Redesigning a minibinder for an ASCH domain protein

The starting design was a 69-residue minibinder, and its target was an ASCH domain-containing protein from Candidatus Kentron sp. LFY. All structures and binding outcomes here were computed, and none has been measured.

Target sequence: MRRISCHKTIDQVEIGTKTVTRRNGWKHARPGDLLLIVDKIRTRERVRGLAIVRVVKVTREPLLAITDEEVAREGFAGKSTEWFITMFTRDFVCTRDDMVTRVEWRYLWRSGKRKYEAKRVARRIGQFFEASTLQSMA

Starting binder: VKKIPVEEASDRIIVLEYLLGKIAENGGDGSISLQELYDKALELREFISDPKLRKAIERIISRAERLLA

Folding the sequences together gives this model.
Amino acid sequence: MRRISCHKTIDQVEIGTKTVTRRNGWKHARPGDLLLIVDKIRTRERVRGLAIVRVVKVTREPLLAITDEEVAREGFAGKSTEWFITMFTRDFVCTRDDMVTRVEWRYLWRSGKRKYEAKRVARRIGQFFEASTLQSMA
Amino acid sequence: VKKIPVEEASDRIIVLEYLLGKIAENGGDGSISLQELYDKALELREFISDPKLRKAIERIISRAERLLA
């Protein structure tokens, strides 16, 4: 399972509000790819898996084309597009005109504490997994 | 008819395999216990008819049983 780091948006991954990520690379990403979202790469500590996601869409677009809605989907709700572009160009050492890879995903599993309290048992299989046809039958 | 789409079953098996591996390596991250994982695997098995996916879920169940022993 390929790994992708989201160290600036850990909380947004755990609560599931981050659904897209832009990268300077990742040109070979394809719909159907399976990714493990991690907090850090190449650390002395064990890498923490935050979520398992399946890629649903991959596009190439200019960085400057990002919208306010997309900034929120990146996990930066309340930040401006200019803030995101400035942060991105600084972190990836690129320009606002550069083509970036936009990866969109759906969640299969998330590690957060948004499930039931620590001592509970799972009520139903569908409530443990993201989105399920089993829930509609109950 | 007790079944779910093959793609959904495959995705859930992938999640269970990942979590079981983490429990086996280092006790996991506390999001699920080994017993809870085992119970979920047994539940999921009842909804799988695809032969490849049945083999996969049976491997998960067998590994969890060995770790619980």

The binder's first helix lay across a largely hydrophobic surface. Its I14, V15, L16, Y18 and L19 covered a patch that included the target's L34, L36, I52, L108, W109, F128 and F129. Near the start of that helix, D11 formed salt bridges with target R54 and R106, E8 hydrogen-bonded to target S132 and T133, and R12 also bonded to S132.

From the binder's loops, I4, N26 and I32 reached target L134, R46 and F128, respectively. Its second helix set K40, E43, L44 and F47 against the target's I125, F128 and L134. Each new design was made from the current lead, the best design up to that point, and compared with it.

1. V15N, E25I, N26F and E36N were predicted to destabilize the complex severely. The binder could no longer be placed reliably. V15 had sat among target L108, W109 and F129, where a polar asparagine would shed water with little in return. That seems a likelier cause than the changes at N26, beside target R46, or at E25 and E36, which had no stable contacts.

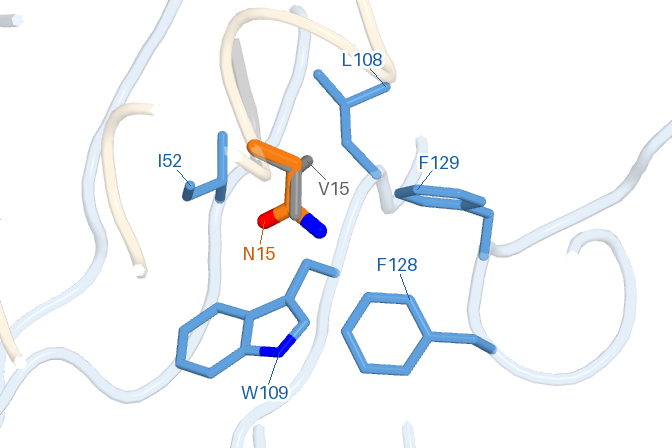
V15N is laid onto the earlier pose, with the old side chain gray, the new one orange and target residues, including L108, W109 and F129, blue. In every panel, a dashed line is a polar contact in that particular model; only those that persist from model to model count as bonds in the text.

2. R12Q, V15I, L16A and Y18F were strongly disfavored by the calculation, which found no dependable binding mode. Binder R12, V15 and L16 had all touched target F129, while Y18 had lain against target M1, L36, I52 and W109. Each change looks modest, but together they may have spoiled the fit of the helix face.

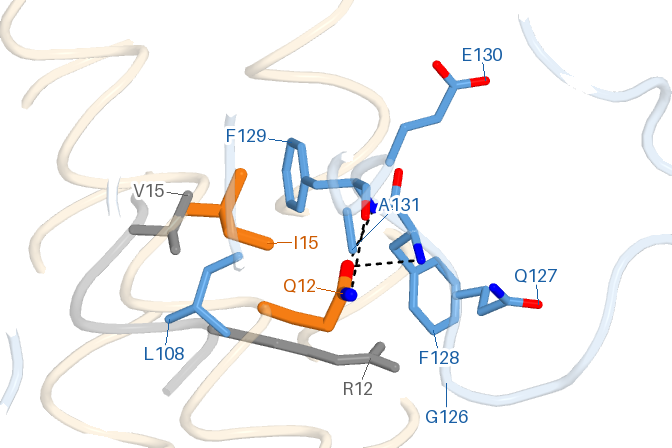
R12Q and V15I are shown with target L108, F128 and F129.

3. With I4R, D11N, L19E and E36R, the predicted effect was large and negative. No convincing pose emerged. D11N removed the charge that had paired with target R54 and R106, L19E put an acid where leucine had met target W109 and F128, and I4R brought charge to the contact with target L134. Any of these could have been costly.

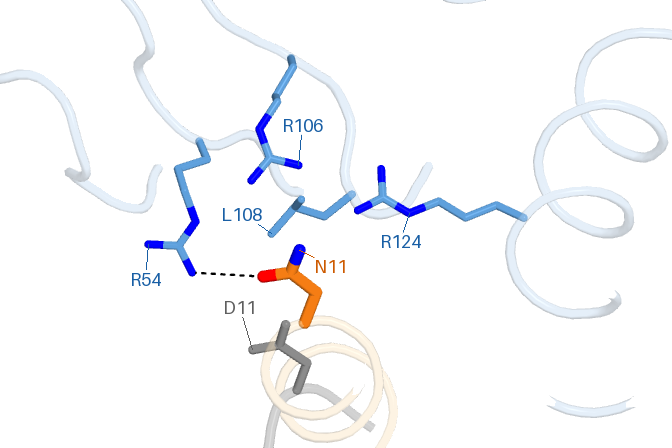
D11N is shown with target R54, R106 and L108.

4. L16M, N26S and E43K left the modelled interface about as good as before, and the starting design stayed the current lead. The binder shifted, giving up contacts from position 16 to target F129, from 43 to target I125 and from I4 to target L134. S26 only grazed target R46, and binder E8 lost some hydrogen bonds. These contacts appeared to be dispensable here.

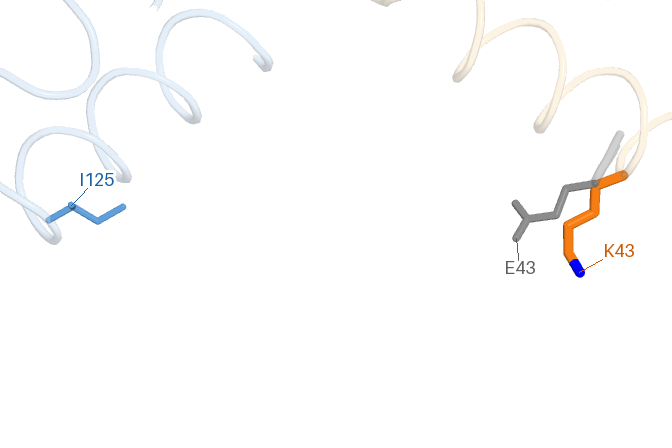
E43K is shown with target I125.

5. I14F, L19R, E36D and E43H made the modelled interface deteriorate sharply, leaving the binder's position uncertain. As in design 3, a charge replaced the leucine facing target W109 and F128, which suggests that this site prefers a nonpolar partner. A bulky F14 may also have crowded target L34.

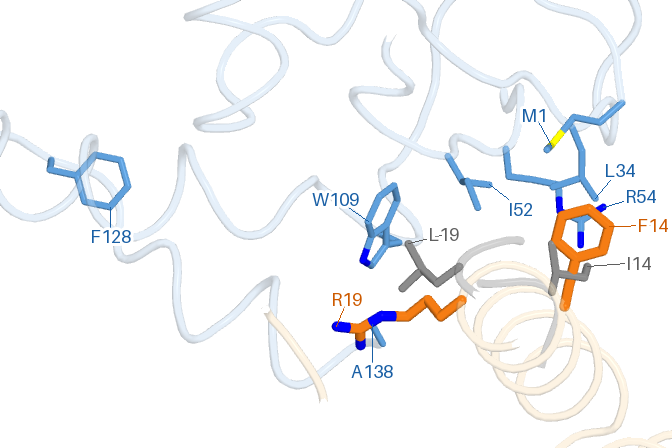
I14F and L19R appear with target L34, W109 and F128.

6. The calculation heavily disfavored the combination of I4L, R12L, L16F and E36L. The binder slid, so that L4 and L12 met target F128, F16 met target I125 and L36 met target A118. Binder V15 and L19 came away from target F129 and F128, and position 12 lost its hydrogen bond to target S132. The added hydrophobic surface seemingly could not repay the disruption.

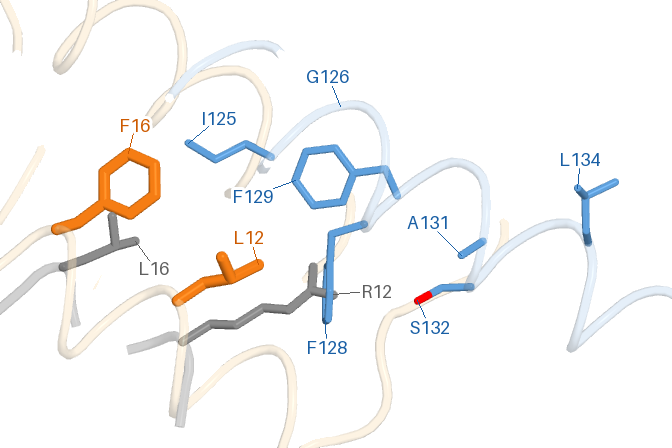
R12L and L16F appear with target I125, F128, F129 and S132.

7. E8R, D11E and N26F were predicted to destabilize the complex greatly. Although the pose moved, E11 kept the salt bridges to target R54 and R106, and F26 still touched target R46. R8, however, lost the glutamate's hydrogen bonds to target S132 and T133 and ended up near the positive R106, making the charge reversal the main suspect.

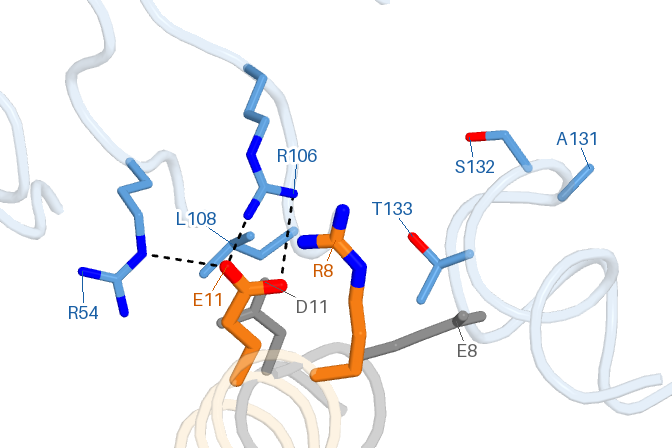
D11E and E8R are shown with target R54, R106, S132 and T133.

8. For K22F, E43K and F47N, the predicted effect was roughly neutral, and the changes were not kept. F22 found a new contact with target R48, while K43 and N47 let go of target I125 and L134. The binder shifted, with the same losses at I4 and E8 as in design 4. Either gains offset losses, or these contacts mattered little.

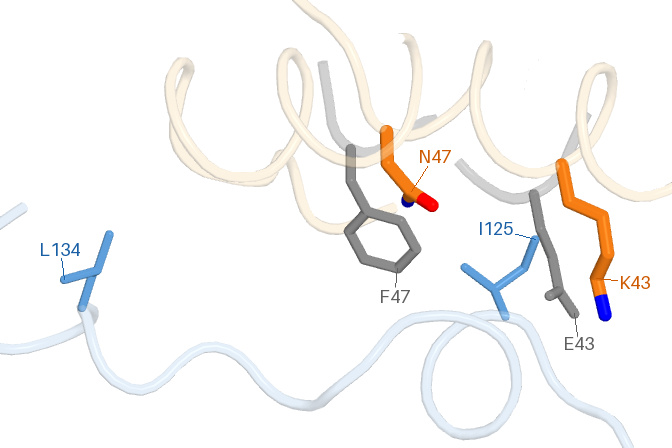
E43K and F47N appear with target I125 and L134.

9. With K2E, I14V, N26Y and S31Y, the modelled interface improved, and this design became the current lead. S31 had only brushed target W109 and S111. Y31 rested against both, reached target R114 and F128, and made a backbone hydrogen bond to R114. V14 and Y26 kept their target partners, L34 and R46, and E2 had none. Position 31 showed the clearest gain in contact, though it was not tested alone.

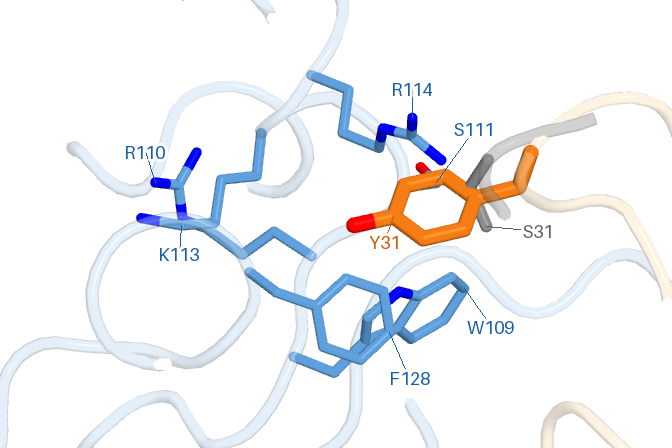
S31Y is shown with target W109, S111, R114 and F128.

10. R12K, Y26N and Y31D were predicted to stabilize the complex further, and all were carried into the current lead. K12 stayed on target F129 while adding contact with target L134 and a hydrogen bond to S132. D31 gave up the tyrosine's reach but still touched target W109 and hydrogen-bonded to S111, so a large ring was not required there. The restored N26 remained beside target R46, and binder K22 gained a hydrogen bond to the backbone of target V47.

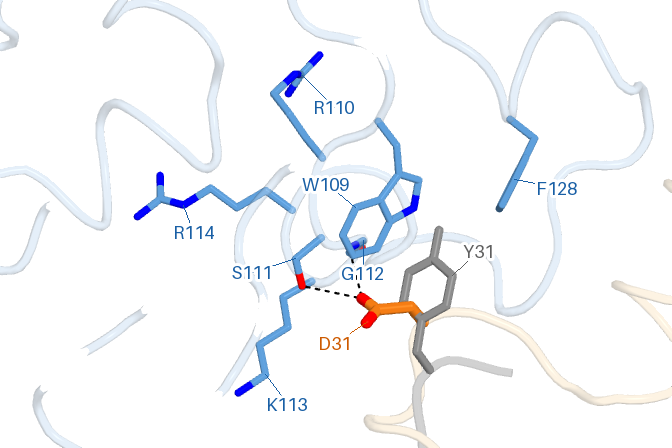
Y31D is shown with target W109, S111, R114 and F128.

11. K12A, K22Q, D39N and F47R made little difference to the calculation, so the current lead stood. A12 still touched target F129 but lost the hydrogen bond to S132, and Q22 lost the bond to target V47. R47 left target L134 but kept M137, which binder I4 now reached too. A positive charge at position 12 did not seem essential.

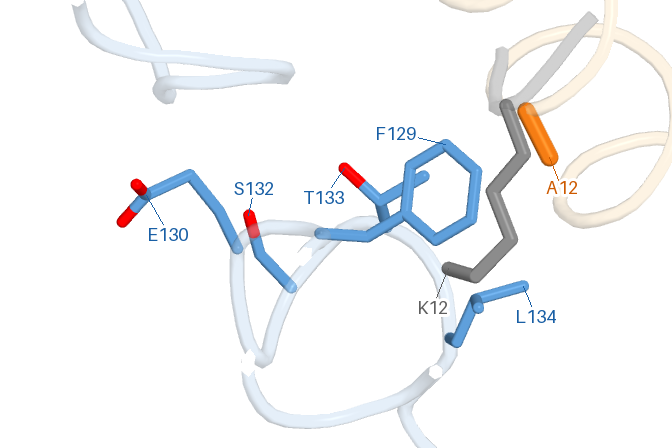
K12A appears with target F129, S132 and L134.

12. K12Y, Y18E, I32R and E43F had a strongly negative predicted effect, with no trustworthy placement of the binder. Y18 had covered target M1, L36, I52 and W109, and I32 had leaned on target F128. Burying charges against these nonpolar surfaces was probably expensive, and the tyrosine at position 12 may have fitted poorly beside target F129.

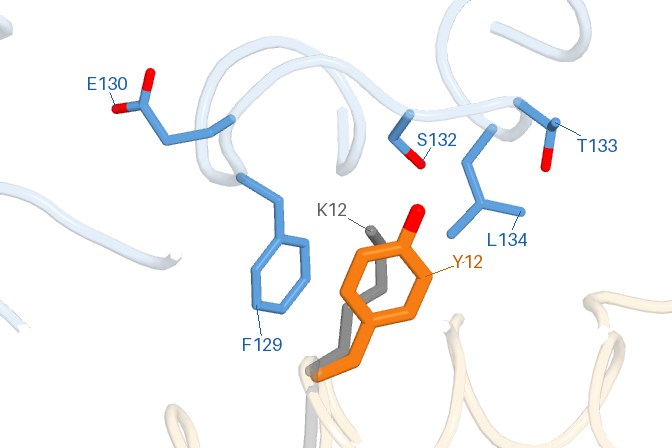
K12Y is laid onto the earlier pose beside target F129, S132 and L134.

13. After N26Q, D31I, K40R and L44M, the modelled interface deteriorated badly. Q26 gained a hydrogen bond to target R46, but I31 lost the one to target S111, and R40 no longer lay on target F128. The binder moved, pulling I4 from target L134 and E8 from target S132. Similar losses at I4 and E8 had been tolerated before, so the contacts do not fully explain the size of the drop.

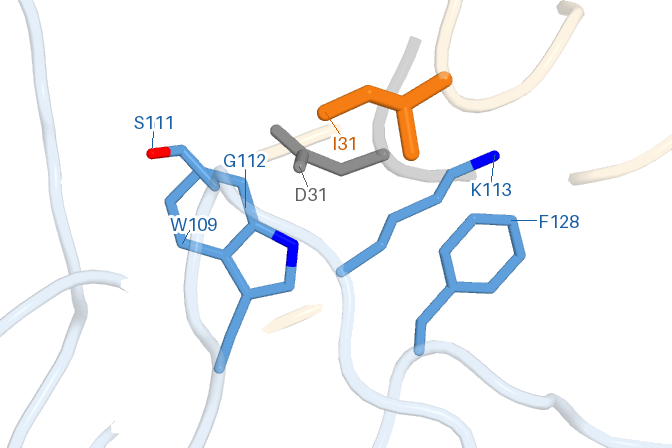
D31I is shown with target W109, S111 and F128.

14. K12H, L16E and D31Y were strongly disfavored, and the calculation settled on no clear pose. Tyrosine at position 31 had been accommodated in design 9, which points toward the other changes. K12 and L16 had both touched target F129, and a glutamate is a poor substitute for leucine against an aromatic ring.

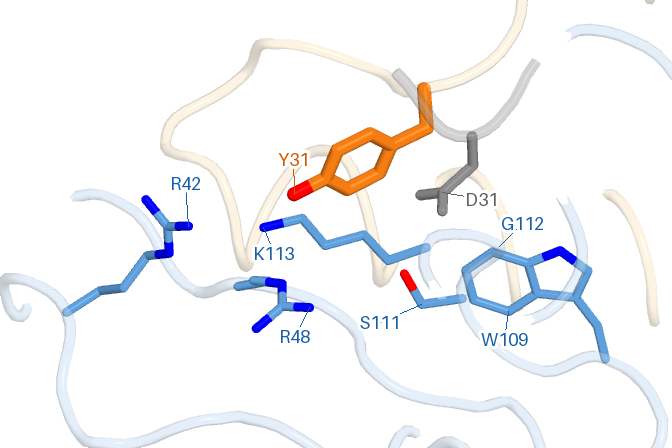
D31Y is laid onto the earlier pose near target W109, S111 and K113.

15. E2Y, I4T, E8R and L44Y were predicted to destabilize the complex. None of the new side chains held a lasting contact. T4 lost target L134, R8 lost target S132 and T133, and the shifted binder drew K12 away from its partners and brought K3 near the like-charged target R106. As in design 7, arginine seemed unable to replace glutamate as a hydrogen-bond acceptor.

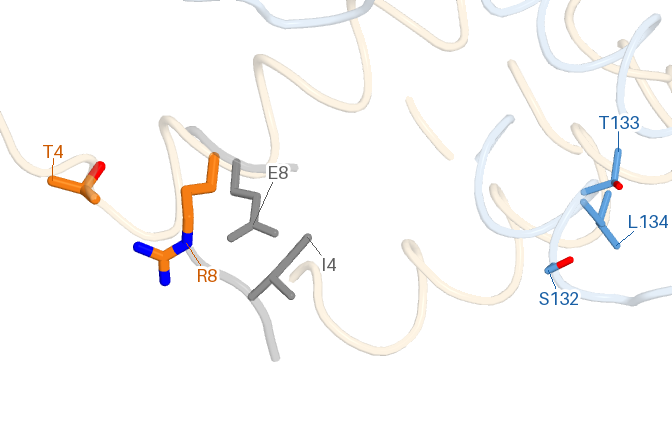
E8R and I4T appear with target S132, T133 and L134.

16. L19F, E43A and F47H were favored by the calculation, making this design the current lead. F19 kept the leucine's target partners, W109 and F128, whose rings may suit an aromatic neighbor. A43 left target I125, while H47 stayed against target L134 and M137. A shift in pose gave binder E7 a salt bridge to target R106, brought E2 onto target L134 and V14 onto target L108, and cost E8 its hydrogen bond to target S132. No single change can be credited.

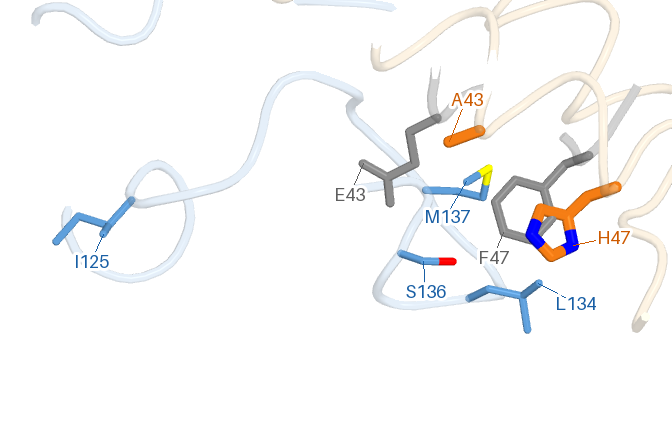
F47H and E43A are shown with target I125, L134 and M137.

17. For K12E, G30D, A43S and L44Q, the predicted effect was severely negative. E12 lost the lysine's contact with target F129 and its hydrogen bonds to target A131 and S132, and Q44 came off target M137. As the binder moved, E2 and I4 also left target L134. Another acid near the binder's own E8 and D11 may have unsettled this end of the helix.

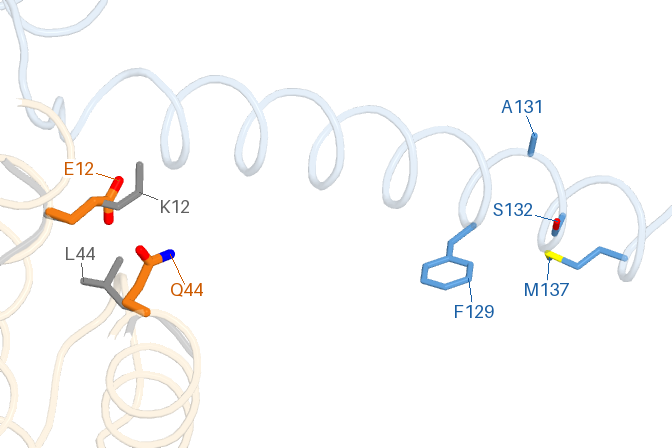
K12E and L44Q appear with target F129, A131, S132 and M137.

Design 16 was the best overall, with a confidently modelled interface that the calculation favored far above the starting one. It carried K2E and I14V from design 9, R12K and the net change S31D from design 10, and its own L19F, E43A and F47H.

Final binder: VEKIPVEEASDKIVVLEYFLGKIAENGGDGDISLQELYDKALALREHISDPKLRKAIERIISRAERLLA

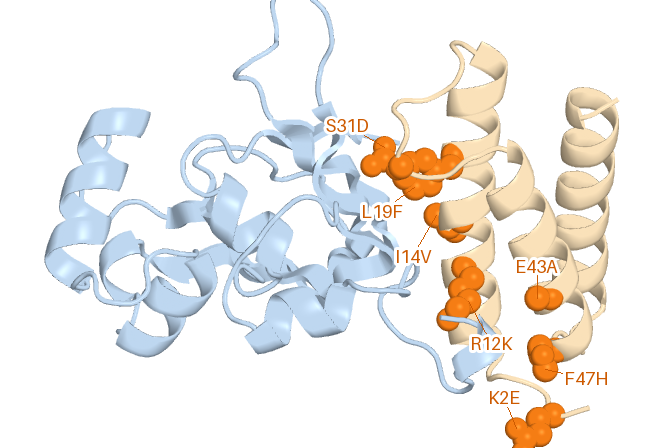
The final complex is shown with the target pale blue, the binder pale orange and the side chains that differ from the start as orange spheres.

Because changes always came in groups, this target's preferences are inferences. The predictions favor a nonpolar face on the binder's first helix: compact V14 and V15 against the target patch around L34, L108 and W109, an aliphatic residue at 16 beside target F129, tyrosine at 18 over target L36 and I52, and leucine or phenylalanine at 19 against target W109 and F128. Binder I32 and K40 also cover that F128.

Around this face, the predictions favor acids at binder positions 7 and 11 for the target's R54 and R106 patch, and glutamate at 8 for the loop at target S132 and T133. Lysine suited position 12, although alanine was tolerated. Binder position 31 did well with aspartate or tyrosine beside target W109 and S111, while 43 and 47 accepted varied side chains.

The predictions argue against polar or charged replacements at binder positions 15, 16 and 19, charges at 18 and 32, charge reversals at 8 and 12, and added hydrophobic bulk that draws the first helix out of place on the target's aromatic rings.